# Reading an interface through its mutations: a nanobody on a nucleoid-associated protein

The target is nucleoid-associated protein CFH44_00149, from Pseudomonadota.

Target sequence: MVGMGDMMGMMKKAKQMQKDMEKMQKDLEKVEMSSTIADMVTVTVSGKGDMKALKIEDSAMADKETLEDMILAAFNDAKDKANAHTEAEMKKITGGINIPGF

Starting nanobody, numbered sequentially along the chain: EVQLVESGGGQVETGGSLRLSCQASGSIDSLKFAAWFRQRPGKEREFVATILVLVGSLTYGSSVKGRFTISRDNAKSTVYLQMNSLKPEDTAVYYCYAAFPGSDSWGQGTQVTVSS

A model of the two together, with the target as the first chain:
Amino acid sequence: MVGMGDMMGMMKKAKQMQKDMEKMQKDLEKVEMSSTIADMVTVTVSGKGDMKALKIEDSAMADKETLEDMILAAFNDAKDKANAHTEAEMKKITGGINIPGF
Amino acid sequence: EVQLVESGGGQVETGGSLRLSCQASGSIDSLKFAAWFRQRPGKEREFVATILVLVGSLTYGSSVKGRFTISRDNAKSTVYLQMNSLKPEDTAVYYCYAAFPGSDSWGQGTQVTVSS
């Protein structure tokens, strides 16, 4: 008798957590994070970290190697923003429990 | 929010040397990217030198390669530009730029004048 309601409650929470995580992963494709370096290069990534856009101002085109550096810097910063967003959303679903692989 | 202040500019003769300093108001331990730019009279702002921290690479504009060296000193929260073998064509306002996680800053610029 004691624990029957607790068992059913835990199963319901586990199923809801699974649904929330599935929705989160689907929603991450729609989230966009952008970073701009030197007012010249802007990279936009999805919540999953995929590069969705690269915008280069004409002023950035004068030096190939420097342009490459700015692209790398912008992408890595945008990816860090996306990772931070994903971590925050995961904590809301799990109540702060780390789940490897997410 | 990190403030950048350039110093070390001034007048120097052709063939001379100057060292520019870019002092940050806070730690640069989290620095992602730093660069020096310059704006020559009547010209667009152009690249001079960059630090890409993740890779540990330094990159130089073709007109300054071999003469200029970018560096940093985290203990002093400062980015440097050592300028050797200066030419009149190097006369410009030099600007420091730095990018940190989620933020970036430009300095106010420092004038360098190279006389014949």
């Amino acid at each position: 008798m004691v624990g029957m309601g607790d068992m059913m409650g835990m199963m319901k929470k586990a199923k809801q957590m699974q649904k929330d995580m599935e929705k989160m992963q689907k929603d991450l494709e729609k989230v966009e994070m952008s970073s701009t370096i030197a007012d010249m290069v802007t990279v936009t990534v999805s919540g999953k970290g995929d590069m969705k856009a690269l915008k280069i101002e004409d002023s950035a085109m004068a030096d190939k190697e420097t342009l490459e550096d700015m692209i790398l810097a912008a992408f890595n910063d945008a990816k860090d923003k996306a990772n931070a967003h994903t971590e925050a959303e995961m904590k809301k679903i799990t109540g702060g429990i780390n789940i490897p692989g997410f | 929010e990190v403030q950048l202040v350039e110093s070390g500019g001034g007048q120097v003769e052709t063939g001379g040397s100057l060292r520019l300093s870019c002092q940050a108001s806070g730690s640069i331990d989290s620095l992602k990217f730093a660069a020096w730019f310059r704006q020559r009279p009547g010209k667009e702002r152009e690249f001079v030198a960059t630090i890409l921290v993740l890779v540990g690479s330094l990159t130089y504009g073709s007109s300054v390669k071999g003469r200029f060296t970018i560096s940093r000193d985290n203990a002093k929260s400062t980015v440097y530009l050592q300028m050797n073998s200066l030419k009149p064509e190097d006369t410009a306002v030099y600007y420091c730029y730095a990018a940190f996680p989620g933020s970036d800053s430009w300095g106010q610029g420092t004038q360098v004048t190279v006389s014949s």

Every structure and every effect described here was computed from modelled interfaces; none was measured by experiment.

## CDR2 and CDR3 against the target's helix

The first variant is L54Q + G102S, with one mutation in CDR2 and one in CDR3. It is expected to be a much weaker binder, so the starting design remains the running best. There, L54 packs against target N76, and the backbone of G102 hydrogen-bonds to target D77. The variant has no reliable modelled pose, so the contacts cannot show which mutation does the harm.

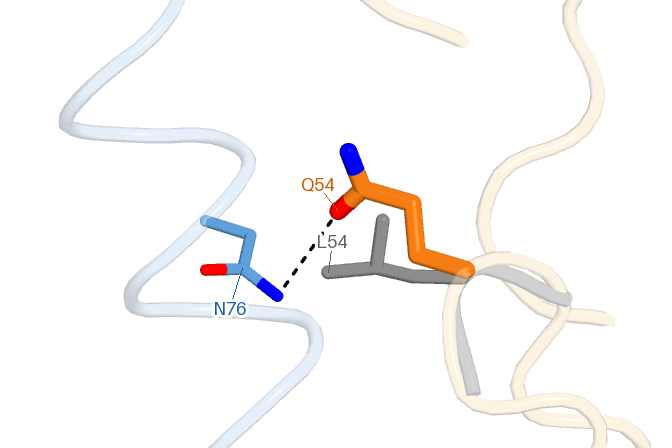
L54Q near target residue N76, with the old side chain in gray, the new one in orange and the target in blue. These views use one predicted model apiece and draw its polar contacts as dashes; the text goes by what most predictions agree on, which may be fewer bonds.

The next variant is T59L + Y97D + G102P, one mutation in CDR2 and two in CDR3. It is predicted to be strongly damaging and is set aside. In the running best, T59 packs on target E65 and hydrogen-bonds to target D69, while Y97 packs on target I37 and A38 and its side chain hydrogen-bonds to the backbone of A38. Leucine cannot make T59's hydrogen bond, and aspartate lacks tyrosine's aromatic ring. Those losses may contribute, but the variant's pose is too uncertain to test the idea.

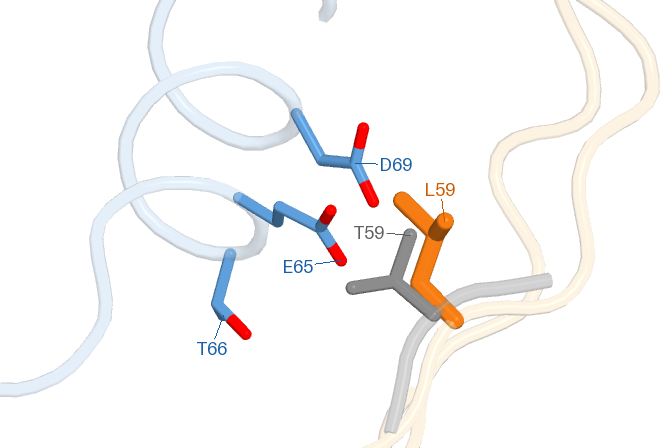
T59L near target residues E65, T66 and D69, with the variant laid onto the earlier design's pose.

T50H + A99H places a histidine in CDR2 and another in CDR3. The pair is predicted to be advantageous and becomes the running best. T50 already packs on target T66 and hydrogen-bonds to target D69; H50 keeps both contacts and also packs on D69. The change at 99 is broader. A99 makes only slight contact with target I37, whereas H99 packs on I37 and D77 and hydrogen-bonds to S35, D77 and the backbone of T36, all on the target. A likely reason is that histidine offers a larger, polar side chain where alanine has only a methyl group. The two contributions cannot be separated.

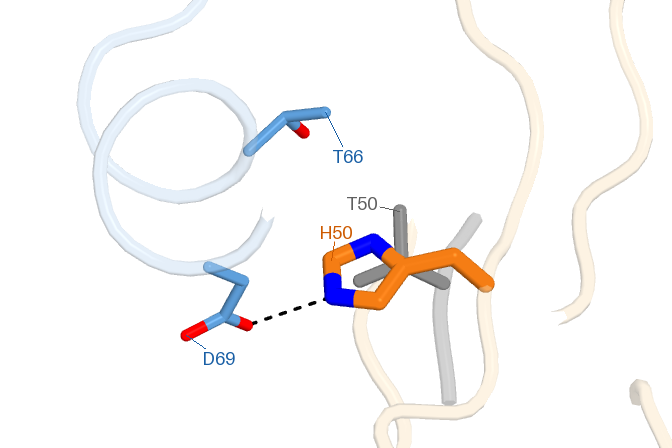
T50H near target residues T66 and D69.

## The CDR2 face

L52V + T59N alters two CDR2 positions. It is expected to be a weaker binder, and the running best stays. L52 packs on target D69, L72 and A73; V52 keeps only D69. T59 packs on target E65 and hydrogen-bonds to E65 and D69, but N59 makes only slight contacts in that area. K32, in CDR1, also loses its packing on target D77. The shorter valine probably fills less of the space beside L72 and A73, though the effect of T59N is mixed in.

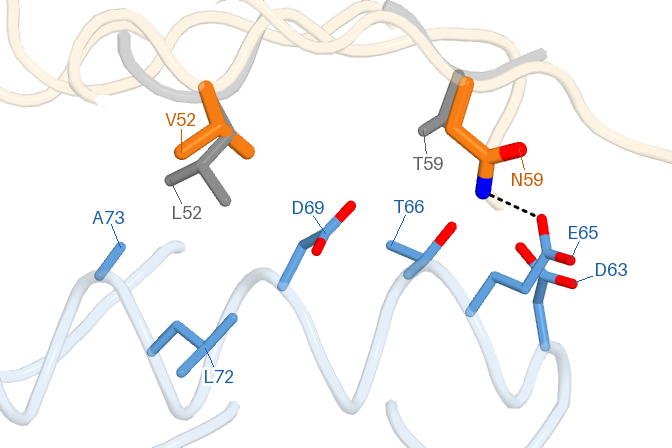
L52V and T59N near target residues D63, E65, T66, D69, L72 and A73.

L52V + L54H also changes two CDR2 residues. This variant is predicted to be strongly damaging, so neither mutation is kept. V52 touches D69 but not L72 or A73, and H54 has a weaker hold on target N76 than L54 does. The contacts point to lost packing as a plausible cause, without dividing the blame.

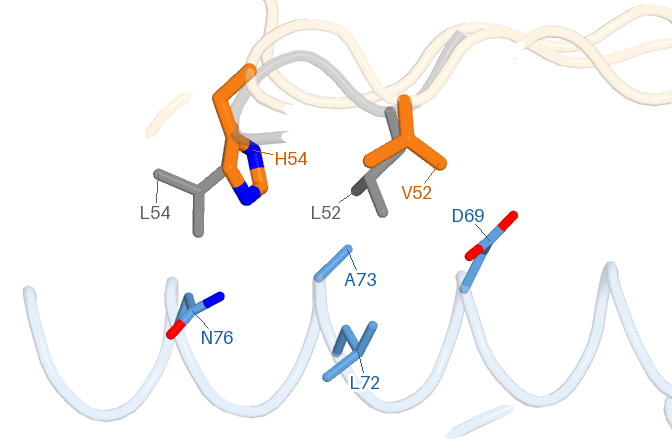
L52V and L54H near target residues D69, L72, A73 and N76.

L54M + T59V + Y97F combines two CDR2 mutations with one in CDR3. It is expected to be a weaker binder and is not carried forward. M54 still packs on target N76, V59 still packs on E65, and F97 still packs on I37 and A38. What disappears is polar: the hydrogen bonds of T59 to E65 and D69, and that of Y97 to the backbone of A38. Valine and phenylalanine have no side-chain group to replace them. New hydrogen bonds from H50, S57 and D104 evidently do not compensate in the prediction.

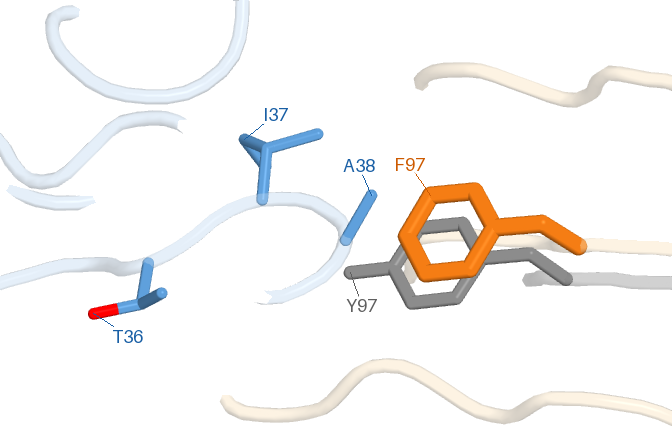
Y97F near target residues T36, I37 and A38.

L54N + G102D makes one mutation in CDR2 and one in CDR3. It is predicted to be damaging, leaving the running best in place. N54 makes weaker contact with target N76 than leucine does. G102 lies lightly against target D77 and K81, and D102 finds no lasting partner there. H99 also loses its packing on D77. Repulsion between D102 and the like-charged D77 may contribute.

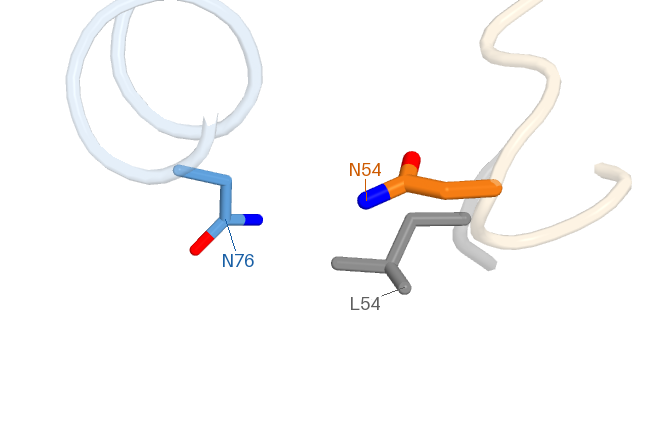
L54N near target residue N76.

H50T + L54G + H99A removes side-chain bulk at two CDR2 positions and one in CDR3. It is expected to be a much weaker binder, and the histidines at 50 and 99 stay. T50 keeps the hydrogen bond to target D69 but loses packing on T66 and D69. G54 has no side chain with which to hold N76. A99 gives up every hydrogen bond made by H99 and only grazes I37. The shared theme is lost contact, although the three contributions remain tangled.

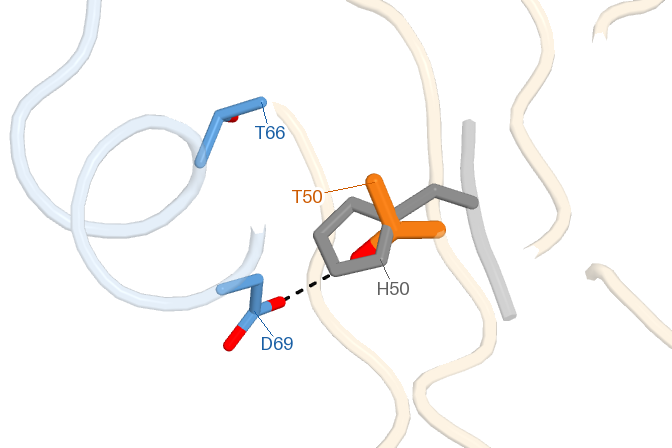
H50T near target residues T66 and D69.

D29G + L54H + S57R spans CDR1 and CDR2. It is predicted to be advantageous, and all three mutations enter the running best. R57 forms a salt bridge with target D69, which S57 only brushes against. This pairing of opposite charges is the likeliest source of the gain. H54 has lighter contact with N76 than L54, T59 loses its hydrogen bond to D69, and residue 29 has no lasting target contact before or after. The variant does not isolate S57R.

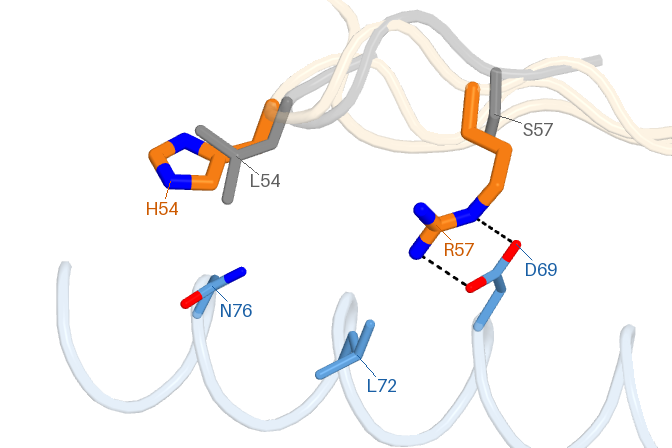
L54H and S57R near target residues D69, L72 and N76.

## The aromatic pair, F33 and Y97

F33K + Y97Q + D104R changes one CDR1 residue and two in CDR3. It is expected to be a much weaker binder, so the running best is unchanged. F33 packs on target I37, M70 and A73, a largely nonpolar surface where a charged lysine is probably a poor substitute. Glutamine also removes the aromatic ring at 97. With no dependable pose for the variant, its contacts cannot be compared.

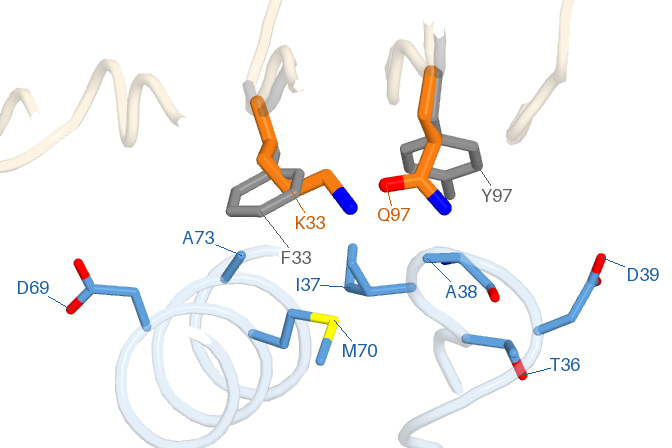
F33K and Y97Q near target residues T36, I37, A38, D39, D69, M70 and A73, with the variant laid onto the earlier design's pose.

F33M + Y97F keeps both positions nonpolar. Even so, it is predicted to be strongly damaging and is dropped. M33 packs on target M70 but no longer on I37 or A73. F97 keeps its packing and loses the hydrogen bond to the backbone of A38. The unchanged L52 also loses L72 and A73, which suggests that the disturbance spreads beyond the mutated residues.

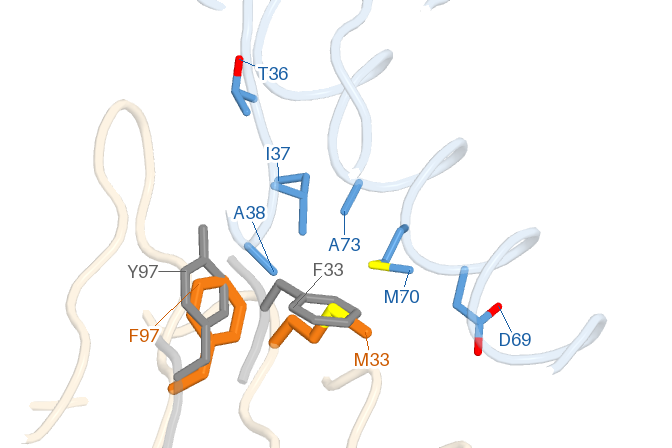
F33M and Y97F near target residues T36, I37, A38, D69, M70 and A73.

H50T + L52V + H54R returns to CDR2 with three mutations. It is expected to be a weaker binder, and none is kept. T50 retains the contacts of H50, while R54 packs on target N76 and forms a salt bridge with D80. The framework residue F47 gains packing too. Against these gains, V52 loses L72 and A73, and H99 loses its hydrogen bond to the backbone of T36. The shortened side chain at 52 is a reasonable suspect, not a proven one.

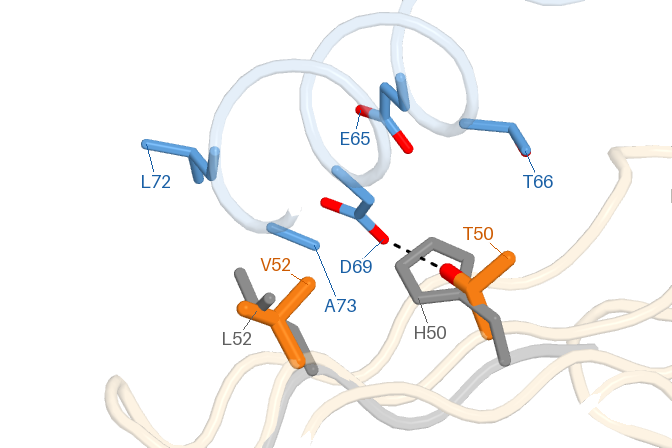
H50T and L52V near target residues E65, T66, D69, L72 and A73.

Y97F + H99L makes two CDR3 residues less polar. The pair is predicted to be tolerated, with about the same binding, so the running best keeps Y97 and H99. F97 retains its packing on target I37 and A38, and L99 packs on I37 and D77. The hydrogen bonds of Y97 to the A38 backbone, and of H99 to D77 and the T36 backbone, are gone. Preserved packing may offset their loss.

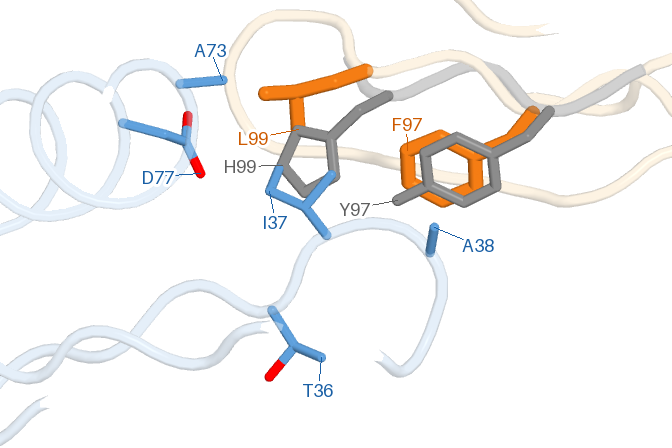
Y97F and H99L near target residues T36, I37, A38, A73 and D77.

F33E + D104G pairs a CDR1 mutation with one in CDR3. It is predicted to be strongly damaging and goes no further. Glutamate would put a negative charge where F33 meets I37, M70 and A73, and that mismatch is a likely problem. D104 has only slight contact with target T36. The model gives no trustworthy pose from which to judge either change.

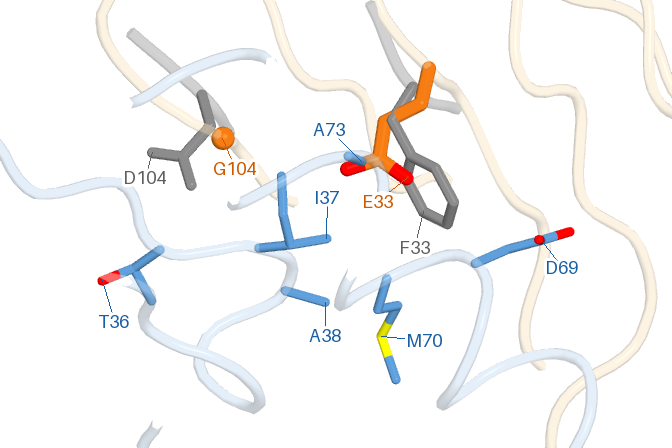
F33E and D104G near target residues T36, I37, A38, D69, M70 and A73, with the variant laid onto the earlier design's pose.

T59F + Y97K changes CDR2 and CDR3 together. It is expected to be a much weaker binder, leaving the running best as it was. F59 actually adds packing on target D63 to that on E65. K97, however, loses I37 and the hydrogen bond to the A38 backbone, keeping only packing on A38. K32 also loses its packing and salt bridge with D77. Replacing an aromatic ring with a flexible charged chain probably costs more than F59 returns.

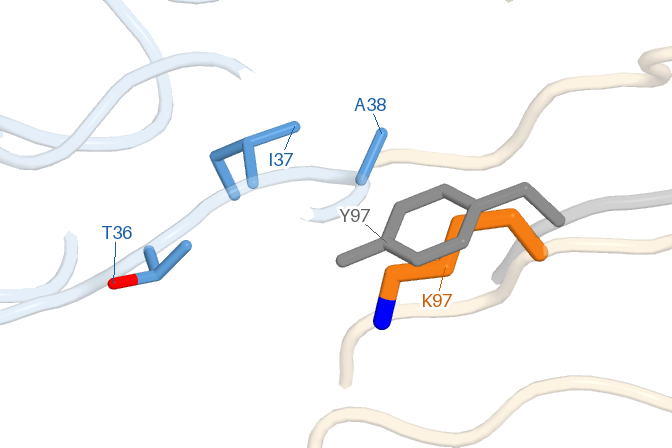
Y97K near target residues T36, I37 and A38.

F33V + Y97F trims the CDR1 aromatic and removes the hydroxyl in CDR3. It is predicted to be strongly damaging, and both original residues stay. V33 has only slight contact with target A73, having lost I37 and M70. F97 packs as Y97 does. Since Y97F is tolerated alongside H99L, the small side chain at 33 is the stronger suspect, though this variant does not isolate it.

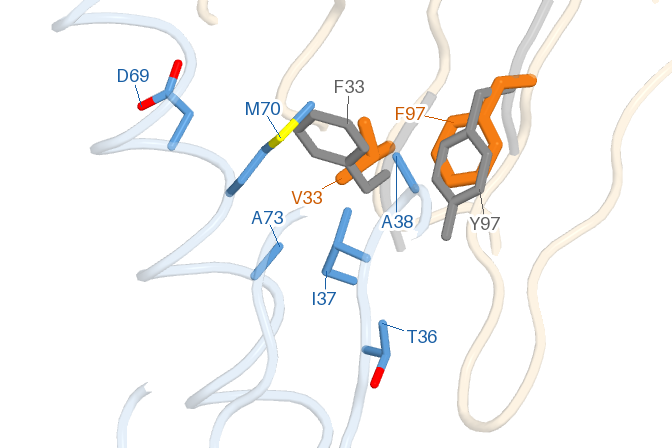
F33V and Y97F near target residues T36, I37, A38, D69, M70 and A73.

## From the acidic helix to the edge of CDR2

L52I + H54R again pairs two CDR2 positions. It is expected to be a much weaker binder and is rejected. R54 packs on and hydrogen-bonds to target N76 and forms a salt bridge with D80, yet I52 packs only on D69, without L72 or A73. Isoleucine is as nonpolar as leucine but differently shaped, so side-chain shape may matter here.

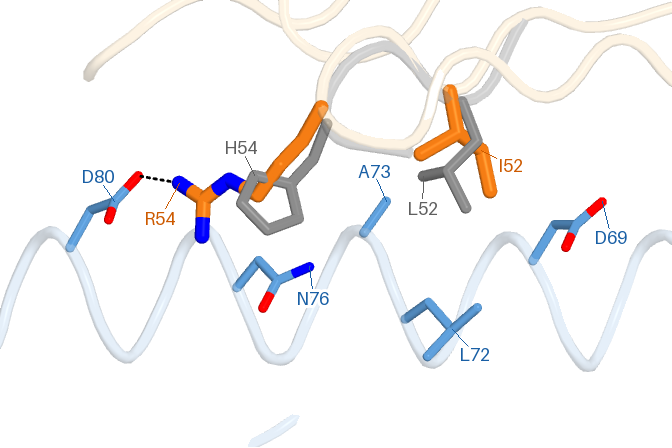
L52I and H54R near target residues D69, L72, A73, N76 and D80.

K32R + H99N changes CDR1 and CDR3. It is predicted to be tolerated, with no clear gain or loss, and the running best retains K32 and H99. R32 preserves the salt bridges to target D77 and D80 and adds packing on A73 and N76. N99 keeps packing on I37 but loses the hydrogen bonds of H99 to D77 and the T36 backbone. Gains at 32 may balance losses at 99.

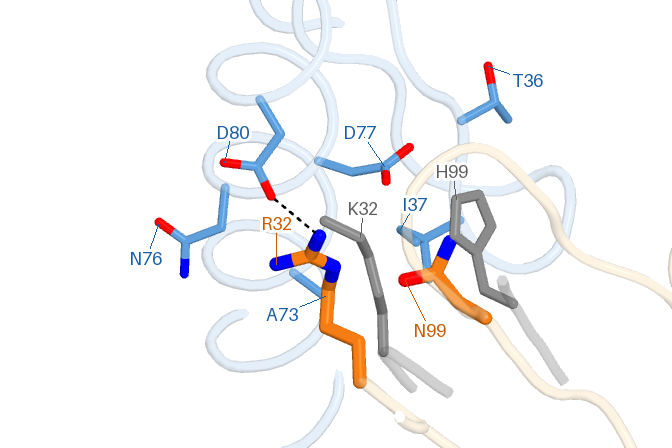
K32R and H99N near target residues T36, I37, A73, N76, D77 and D80.

T59W + S103G joins a CDR2 mutation to one in CDR3. It is predicted to be advantageous, and both mutations enter the running best. W59 packs on target D63 as well as E65 and hydrogen-bonds to E65. F47 gains packing on M40, A62 and M70. Tryptophan's large aromatic surface and polar ring nitrogen plausibly explain the new contacts at 59. Residue 103 has no lasting target contact in either form, so any contribution from glycine is unexplained.

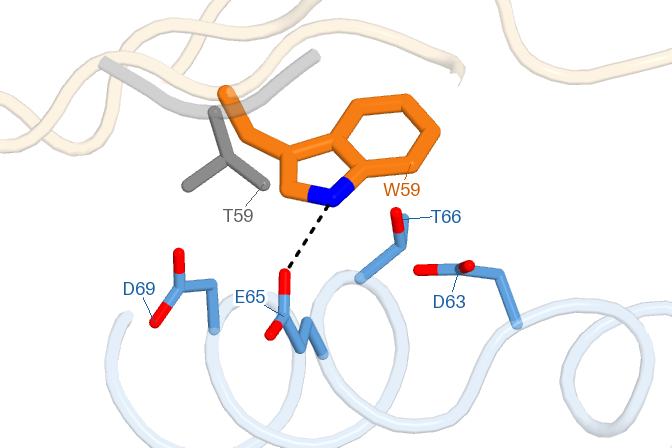
T59W near target residues D63, E65, T66 and D69.

## The assembled interface

The overall best design carries D29G, T50H, L54H, S57R, T59W, A99H and S103G. It is predicted to be a much stronger binder than the starting nanobody.

Final sequence: EVQLVESGGGQVETGGSLRLSCQASGSIGSLKFAAWFRQRPGKEREFVAHILVHVGRLWYGSSVKGRFTISRDNAKSTVYLQMNSLKPEDTAVYYCYAHFPGGDSWGQGTQVTVSS

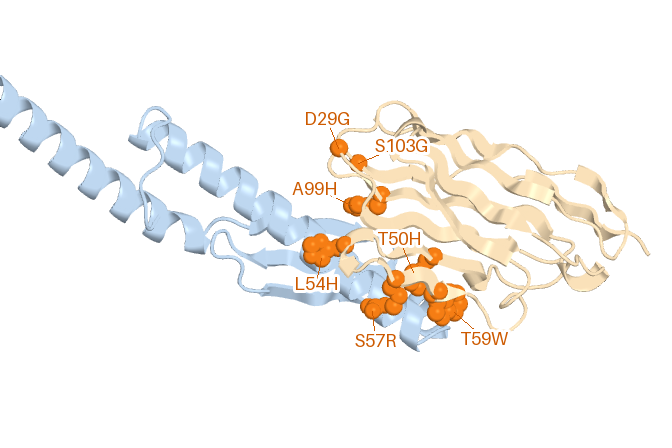
The whole final complex, with the target in pale blue, the binder in pale orange and the side chains that differ from the start as orange spheres.

## What this target wants from a binder

The predictions favor a nonpolar core bordered by positive charge. At 33, keep phenylalanine against target I37, M70 and A73: lysine, glutamate, methionine and valine all appear in strongly damaging variants, though always with a partner mutation. At 52, keep leucine against L72 and A73, since every variant with valine or isoleucine is weaker, again in combination.

Around this core, the target's acidic residues favor basic partners: lysine or arginine at 32 for D77 and D80, and arginine at 57 for D69. Salt bridges from R54 to D80 do not rescue variants that also alter L52, so added charge is no substitute for the core.

At 97, an aromatic residue looks best. Phenylalanine is tolerated in one pairing, while aspartate, glutamine and lysine occur only in strongly damaging variants. Histidine suits 50 and 99, but 99 also accepts leucine or asparagine in tolerated pairs. At 59, a broad side chain that can also hydrogen-bond, such as tryptophan, is favored. Position 54 remains unsettled, because histidine there appears in both a favorable and a damaging combination. Changes at G102 are best avoided, with the caution that none was tested alone.